# Mutations in a minibinder against a Cellvibrionales hydrogenase maturation protease

Target, the hydrogenase maturation protease: MHFVRDTLPQTEYRKRRRAIVKIIALGNRNAGDDGAAIAAAEQLAFDTTPAPEIIFAGRPGTGLLDLLEGNEPVILLDVVQGSGKPGTITILPLSELTQRLAPTAQTSSHGFGPTEVLSLAKALGRTLPEGYFVGIEGEEFQASNAFSTALQQAFLRYVNTIQQMFSRLR

Starting binder, 77 residues: DDDDDLSPEEREKKRNKYYFDFFMLRRKLVIEGKLSDREERLYEVLKKYGDKLPAPNDEDMTDEEWKKLDKEVEAVQ

Modelled complex:
């Protein structure tokens, strides 16, 4: 297990048929824990060479549909509420997001949340890209660029989880 | 080891905190282009250990390295 990187043949580091995994980070940098997905994407950009394709999408509403166009695999990052204890990480295939997070509260300031947008895409007959939703349960959403203790404590695990999903899709 | 050794849970909490603090300092440096003198000292301490902070199981950091990191972080003021 300590040699995953060393056990891969060098030719397998070449690009797969799909060239790029697209990371879409949702949230608001200025709303406390609602910035956690954006922060995790920033950390990935610091530490990944070459840097992944990252879209810092903020709160796009139905504009998320445009970001999901194309054949690229997608990792969708967002902060969730009501699905577990603060700092809990949720991983779902994008195809299952509408089934598992439909009762989860989204912030009302988003209008349509990711679940509603993906449901709309299916209703319009669009094919969802391959990939995962990787969410983290937030606790404090007041105007601040500081994170709750729970999110500070979960941050390393959240980044590592995203890296694992990214590596699986490449 | 002069004080009580940290439990595995307490060490994990410190690892998580230091990793997050390192991220926040890097982010501030990128966005604002500068750190205060104290922030720069803390950043340099955390940077020395940055590659080892994510390591699973603490097996990449010895007990001596953890004690040294803690001492260096506490000395930043």
């Amino acid at each position: 297990m300590h040699f995953v990187r060393d056990t891969l043949p060098q030719t397998e580091y070449r690009k797969r048929r799909r060239a790029i995994v697209k990371i879409i980070a949702l949230g608001n940098r200025n709303a406390g824990d609602d910035g956690a997905a954006i922060a995790a994407a920033e950390q990935l950009a610091f530490d990944t060479t070459p840097a992944p394709e990252i879209i810092f999408a903020g709160r796009p509403g139905t504009g998320l549909l445009d970001l999901l166009e194309g054949n690229e695999p997608v990792i969708l990052l967002d902060v969730v509420q009501g699905s577990g204890k603060p700092g809990t990480i949720t991983i779902l295939p994008l195809s299952e997001l509408t089934q598992r997070l439909a009762p989860t509260a989204q912030t009302s300031s988003h209008g349509f949340g990711p679940t509603e947008v993906l449901s709309l895409a299916k209703a319009l007959g669009r094919t969802l890209p391959e990939g995962y939703f990787v969410g983290i349960e937030g606790e404090e959403f007041q105007a601040s660029n500081a994170f709750s203790t729970a999110l500070q404590q979960a941050f390393l695990r959240y980044v590592n989880t995203i890296q694992q999903m990214f590596s699986r899709l490449r | 080891d002069d004080d009580d050794d940290l439990s595995p849970e307490e060490r994990e909490k410190k690892r998580n905190k230091y990793y997050f603090d390192f991220f926040m300092l890097r982010r501030k440096l990128v966005i604002e282009g500068k750190l205060s003198d104290r922030e720069e000292r803390l950043y340099e301490v955390l940077k020395k250990y940055g590659d080892k902070l994510p390591a699973p199981n603490d097996e990449d950091m010895t007990d001596e390295e953890w004690k040294k990191l803690d001492k260096e972080v506490e000395a930043v003021q």

All structures and binding changes described here were computed, not measured.

## Asn16 to Tyr, Phe20 to Tyr, Phe23 to Leu and Arg26 to Tyr

On the binder's first helix, Asn16 hydrogen-bonded to target Gln153, Phe20 and Phe23 both packed against target Phe155, and Arg26 formed a salt bridge with target Asp47. Predicted affinity diminished sharply versus the running best, then the starting design. The mutant could not be placed reliably on the target, and no single mutation could be blamed.

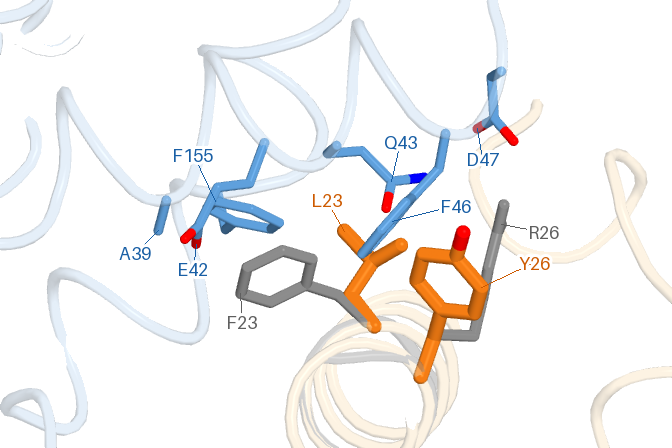
Phe23 to Leu and Arg26 to Tyr, overlaid on the earlier pose near target Phe46, Asp47 and Phe155, with old side chains gray, new ones orange and target residues blue. Throughout, dashed lines are the polar contacts of just the one model drawn; the text follows the consensus of the predictions, so the two can differ.

## Arg15 to Val and Val30 to Met

Binder Arg15 lay against target Leu156, and Val30 against target Phe46. Modelled binding went down. Met30 still met Phe46, but the short Val15 only grazed Leu156. Binder Arg26 also traded its Asp47 salt bridge for a hydrogen bond to target Gln43, and either loss may have mattered.

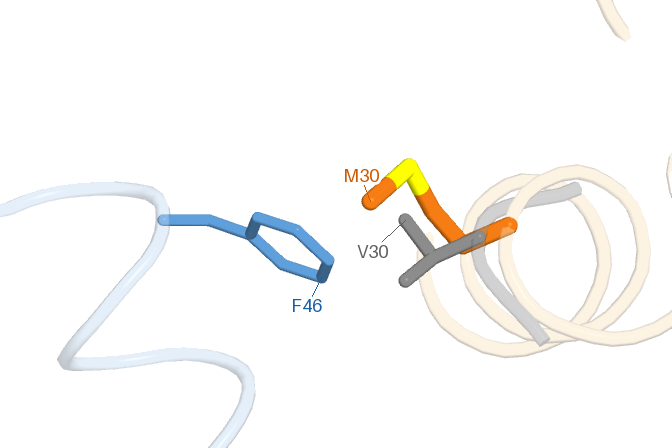
Val30 to Met beside target Phe46.

## Arg15 to Ser, Phe20 to Lys and Pro54 to Ala

Binder Arg15 touched target Leu156, Phe20 packed against target Phe147, Gln152 and Phe155, and Pro54, in the second helix, brushed target Leu156 and Asn160. The computed affinity trailed far behind that of the running best. No dependable binding mode emerged, plausibly because a charged lysine suited the aromatic patch poorly.

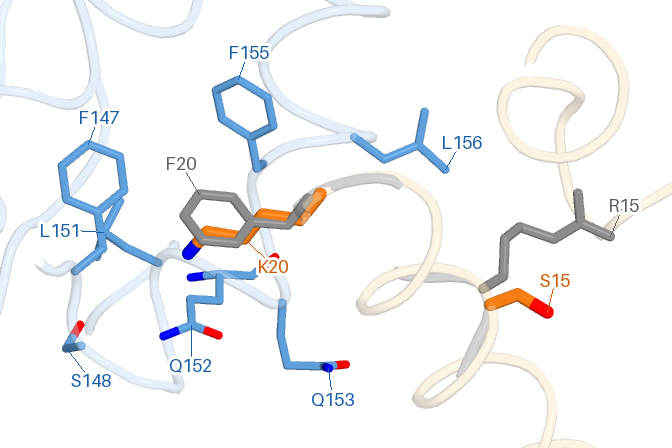
Phe20 to Lys and Arg15 to Ser, overlaid on the earlier pose near target Phe147, Phe155 and Leu156.

## Asn16 to Leu and Phe23 to Trp

Binder Asn16 hydrogen-bonded to target Gln153, while Phe23 sat among target Ala39, Glu42, Gln43, Phe46 and Phe155. Together, the mutations severely impaired predicted binding. The mutant's position was uncertain. Leucine could not supply side-chain hydrogen bonds, and tryptophan may have overfilled its site.

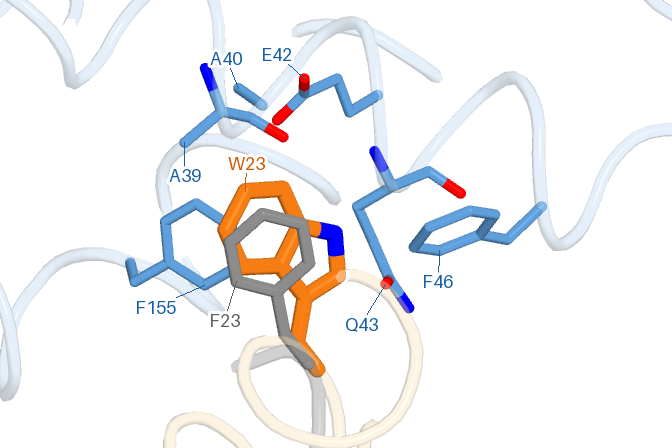
Phe23 to Trp, overlaid on the earlier pose near target Ala39, Phe46 and Phe155.

## Asn16 to Leu, Arg27 to Glu and Glu59 to Thr

Binder Asn16 engaged target Gln153, Arg27 paired with target Glu42 despite the nearby positive charge of target Arg29, and loop residue Glu59 skimmed target His2. The mutant was predicted to be a much poorer binder than the running best. It had no trustworthy pose. Glu27 would have faced Glu42 with a like charge, one possible cause.

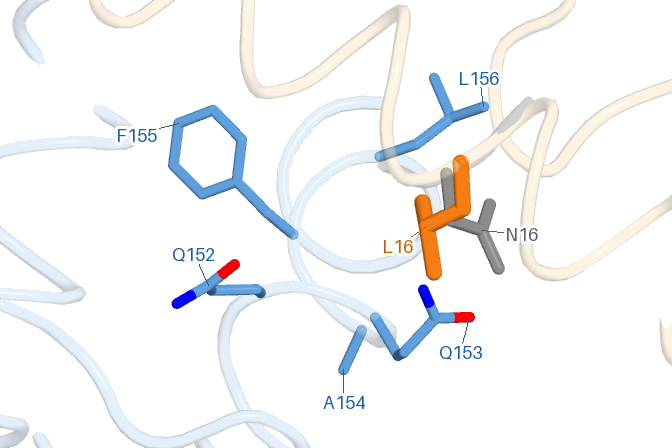
Asn16 to Leu, overlaid on the earlier pose near target Gln153 and Leu156.

## Asn16 to Gly and Phe23 to Lys

Binder Asn16 bonded to target Gln153, and Phe23 lay between target Phe46 and Phe155. Computed affinity fell far below the running best, and the complex was poorly defined. Glycine may have weakened the helix, while lysine brought charge where a ring had packed.

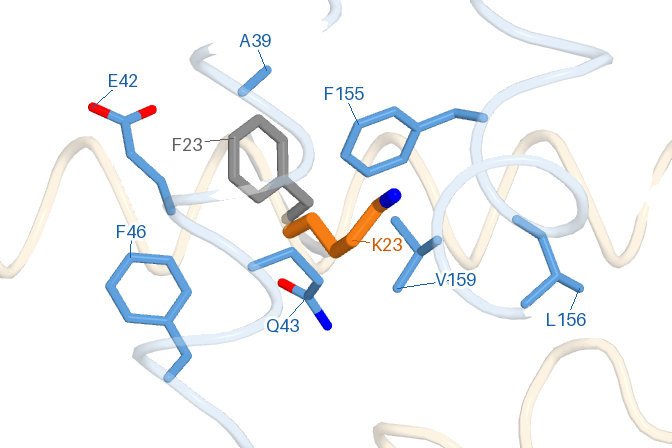
Phe23 to Lys, overlaid on the earlier pose near target Glu42, Phe46 and Phe155.

## Tyr19 to Asp, Phe20 to Tyr, Arg26 to Val and Arg27 to Lys

Binder Tyr19 hydrogen-bonded to target Gln43 and, like Phe20, packed against target Phe155. The two arginines paired with target Asp47 and Glu42. Predicted binding went down steeply, with no credible placement. Likely liabilities included a carboxylate against hydrophobic surface and a valine unable to form a salt bridge.

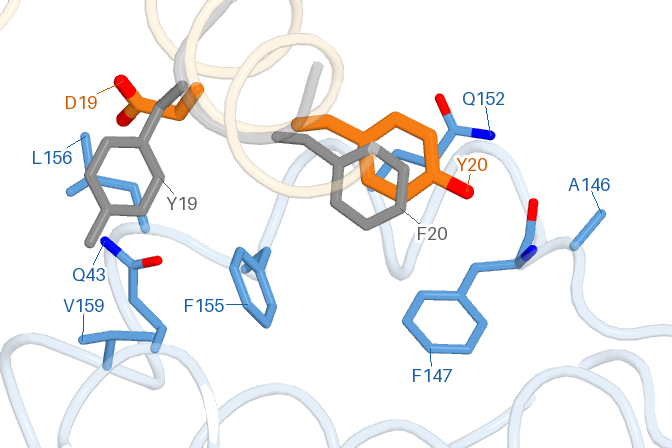
Tyr19 to Asp and Phe20 to Tyr, overlaid on the earlier pose near target Gln43, Phe147 and Phe155.

## Lys17 to Gln, Tyr19 to Phe and Ile31 to Tyr

Binder Lys17 only brushed target Gln153, Tyr19 contacted target Gln43, Phe155 and Leu156, and Ile31 had no lasting contact. The predicted affinity exceeded that of the running best, and all three mutations were carried forward.

Gln17 hydrogen-bonded to target Gln152 and Gln153. Phe19 gave up the Gln43 hydrogen bond but kept its packing and added target Val159. Tyr31 lay against target Glu42 and hydrogen-bonded to it and to target Arg29. Any of these could have contributed.

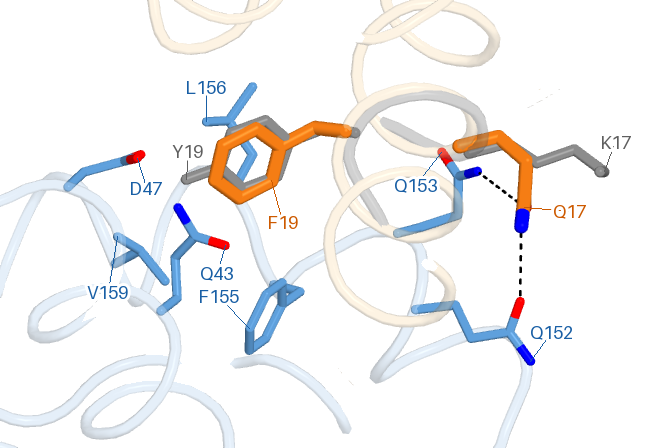
Tyr19 to Phe and Lys17 to Gln near target Gln152, Gln153, Phe155 and Val159.

## Asn16 to Gly and Phe23 to Leu

Binder Asn16 still bonded to target Gln153, and Phe23 still spanned target Phe46 and Phe155. Introduced into the new running best, these mutations greatly impaired modelled binding. No convincing complex formed. Leucine stayed hydrophobic but perhaps lacked the ring's reach, though glycine could equally have been responsible.

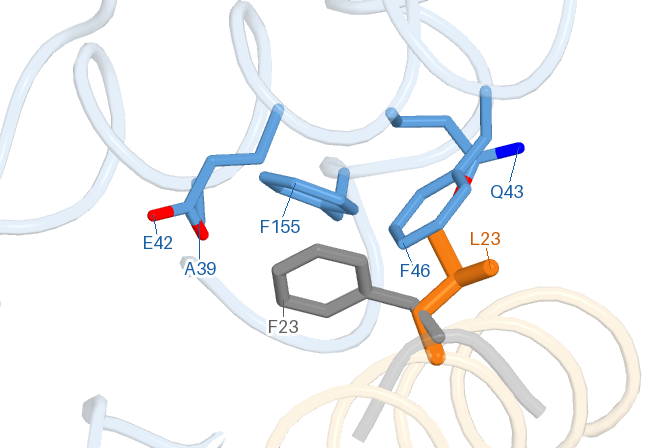
Phe23 to Leu near target Ala39, Phe46 and Phe155.

## Asn16 to Ala, Arg26 to Lys, Pro54 to Ala and Lys71 to Arg

Binder Asn16 hydrogen-bonded to target Gln153, and Arg26 contacted target Phe46 and Asp47. Pro54's backbone now bonded to target Asn160, while Lys71, in the third helix, made no stable contact. The mutant was predicted to be a better binder and became the running best.

Ala16 packed against target Leu156, which binder Arg15 stopped doing. Lys26 kept the Phe46 packing and Asp47 salt bridge and added a hydrogen bond to target Gln43, while binder Arg27 gained contact with Phe46. Ala54 touched the target only lightly, and Arg71 stayed uninvolved. Asn16's hydrogen bonds thus appeared dispensable, perhaps offset by alanine's compact fit and helix preference.

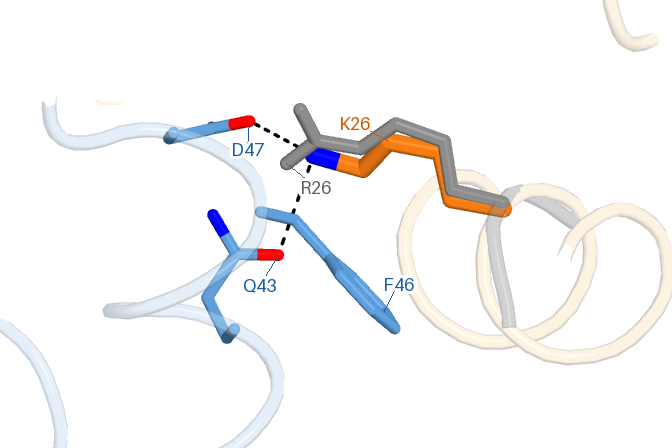
Arg26 to Lys beside target Gln43, Phe46 and Asp47.

## Ala16 to Phe, Lys26 to Glu and Pro56 to Glu

Binder Ala16 rested on target Leu156, Lys26 paired with target Asp47, and loop residue Pro56 grazed target Asn160. Predicted affinity diminished greatly versus the running best, and the pose became unreliable. Phe16 may have been too bulky, and Glu26 probably repelled Asp47.

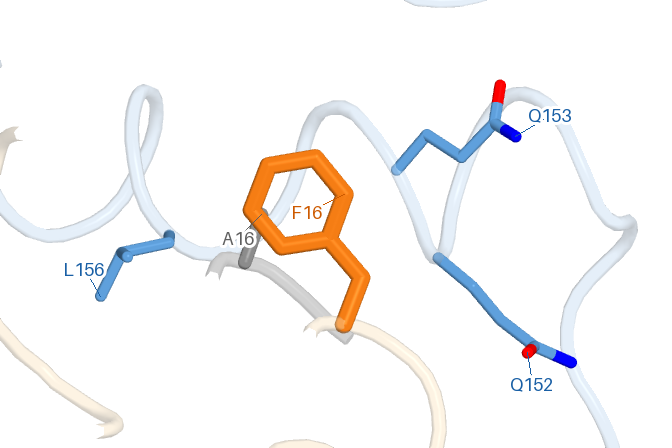
Ala16 to Phe near target Gln152, Gln153 and Leu156.

## Ala55 to Ser and Asp58 to Pro

Neither of these binder loop residues contacted the target consistently. Computed binding went up, and both mutations joined the running best. Ser55 only skimmed target Asn160 and Pro58 made no steady contact, but binder Ala54 gained a backbone hydrogen bond to Asn160 and Pro56 packed against it. The benefit was probably indirect, through a loop better shaped to present these neighbours.

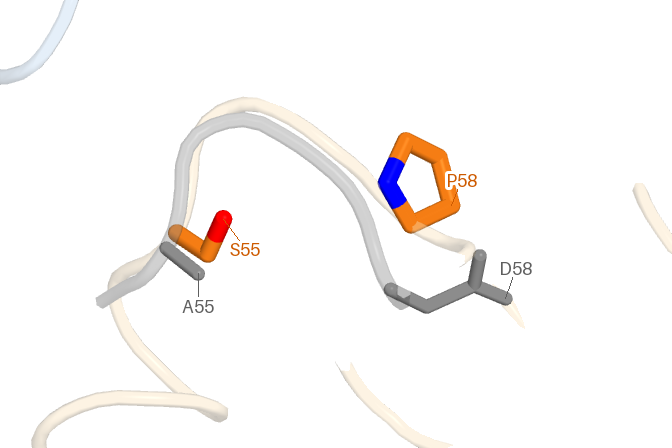
Ala55 to Ser and Asp58 to Pro, with no target residue close enough to draw.

## Ala16 to Gly, Phe20 to Tyr, Phe23 to Asn and Arg27 to Glu

Binder Ala16 touched target Leu156, both phenylalanines met target Phe155, and Arg27 contacted target Glu42 and Phe46. The modelled affinity trailed the running best by a wide margin. The mutant found no settled position, consistent with losing both a central ring and a favourable charge pair.

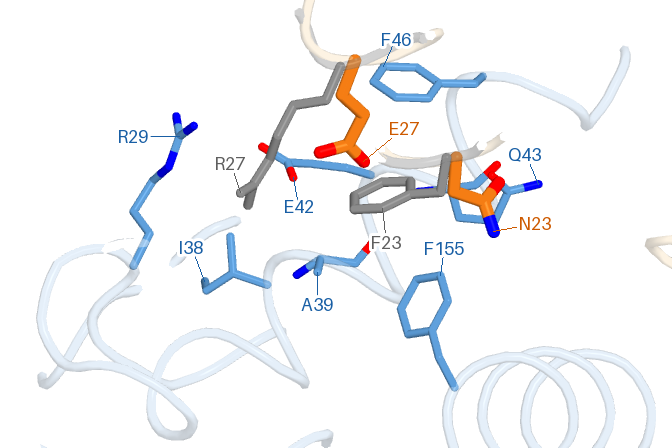
Arg27 to Glu and Phe23 to Asn, overlaid on the earlier pose near target Arg29, Glu42 and Phe46.

## Phe23 to Ile and Val30 to Leu

Binder Phe23 and Val30 both packed against target Phe46. The mutations impaired predicted binding. Ile23 kept target Gln43 and Phe155 but lost Ala39, Glu42 and Phe46, and Leu30 hardly reached Phe46. Although binder Arg27 gained target Ala39, Lys13 lost its hold on target Gln153 and Lys26 its Asp47 salt bridge. Poorer packing around Phe46 may have unsettled the whole helix.

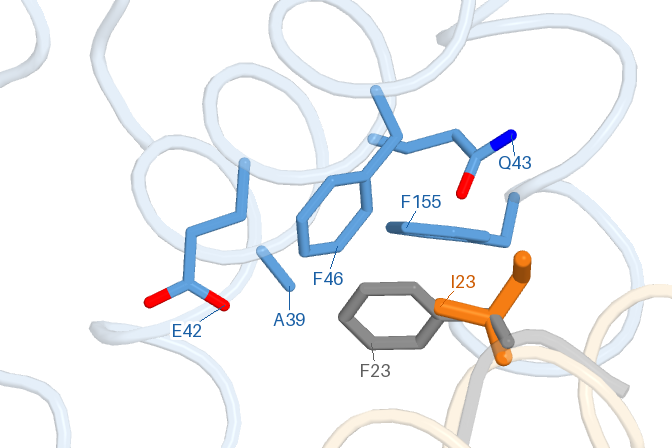
Phe23 to Ile near target Gln43, Phe46 and Phe155.

## Ala16 to Ser, Phe20 to Leu and Ser55 to Arg

Binder Ala16 met target Leu156, Phe20 covered target Phe147 and Phe155, and Ser55 brushed target Asn160. The mutant was expected to bind far more weakly than the running best. Its placement was doubtful, possibly because serine was less suited to Leu156 and leucine could not reproduce the aromatic packing.

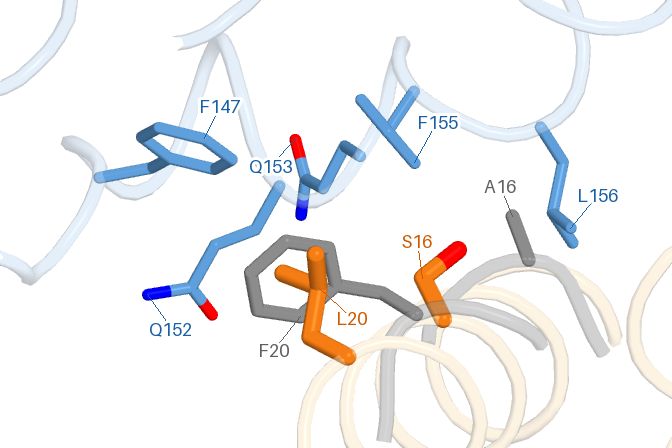
Phe20 to Leu and Ala16 to Ser near target Phe147, Phe155 and Leu156.

## Phe23 to Gln and Tyr31 to Gln

Binder Phe23 filled the site between target Phe46 and Phe155, and Tyr31 packed against and hydrogen-bonded to target Glu42. Predicted affinity dropped far below the running best, leaving no reliable structure. Flexible, polar glutamines presumably could not replace the two rings' broad surfaces.

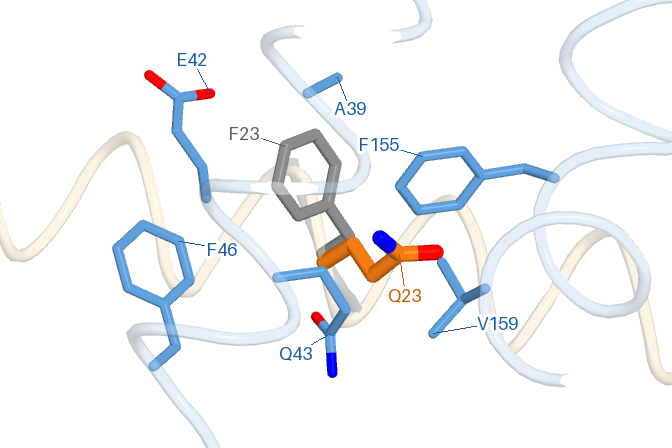
Phe23 to Gln, overlaid on the earlier pose near target Glu42, Phe46 and Phe155.

## Lys13 to Arg, Lys26 to Met and Ser55 to Arg

Binder Lys13 lay against target Gln153 with a backbone hydrogen bond, Lys26 engaged target Gln43, Phe46 and Asp47, and Ser55 grazed target Asn160. Modelled binding went down heavily. Arg13 kept only its packing, and Met26 only Phe46. Arg55 made no lasting contact, and binder Pro56 left Asn160. The lost polar bonds, including the salt bridge, probably mattered.

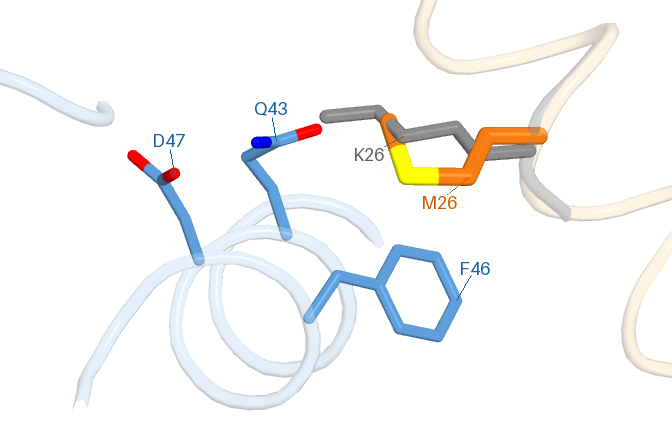
Lys26 to Met beside target Gln43, Phe46 and Asp47.

## Phe20 to Leu and Phe23 to Tyr

Binder Phe20 and Phe23 shared target Phe155, reaching target Phe147 and Ala39 respectively. The predicted affinity fell far short of the running best, and the binding mode was unresolved. Leucine may have underfilled one site, or tyrosine's hydroxyl crowded the other.

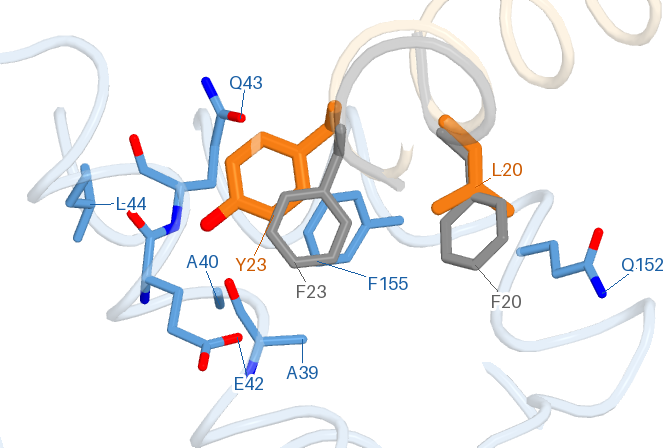
Phe23 to Tyr and Phe20 to Leu, overlaid on the earlier pose near target Ala39, Gln152 and Phe155.

## The final design and what the target favours

The best design overall was the mutant that added Ala55 to Ser and Asp58 to Pro. It had a confidently modelled interface and was predicted to bind far better than the start.

Final sequence: DDDDDLSPEEREKKRAQYFFDFFMLKRKLVYEGKLSDREERLYEVLKKYGDKLASPNPEDMTDEEWKKLDREVEAVQ

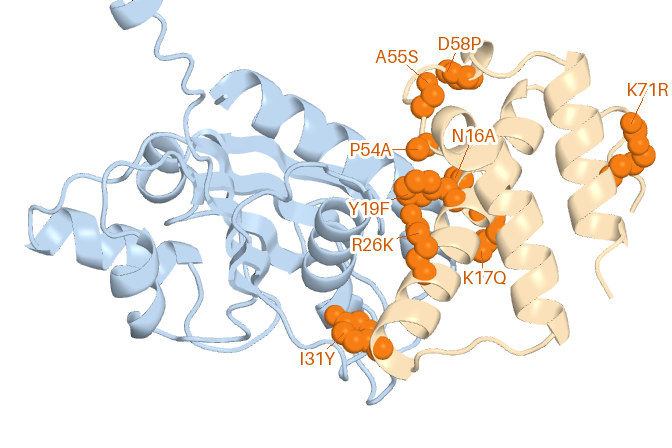
The final complex, with the target pale blue, the binder pale orange and side chains that differ from the start as orange spheres.

The predictions favoured phenylalanines at binder positions 19, 20 and 23, gathered around target Phe155 and reaching Val159, Phe147 and Phe46. Every mutant that replaced Phe20 or Phe23 fared worse, even with another aromatic, although none changed either residue alone.

Around this core, they favoured positive charges at binder positions 26 and 27 for target Asp47 and Glu42, a compact alanine at 16 against Leu156, and valine at 30 against Phe46. At the edges, binder Gln17 and the Lys13 backbone bonded to target Gln153, Tyr31 bonded to Glu42, and Ala54 and Pro56 held Asn160.

The choices to avoid, all inferred from combined mutations, were glycine or bulky residues at 16, acidic or neutral residues at 26, glutamate at 27 and arginine at 55.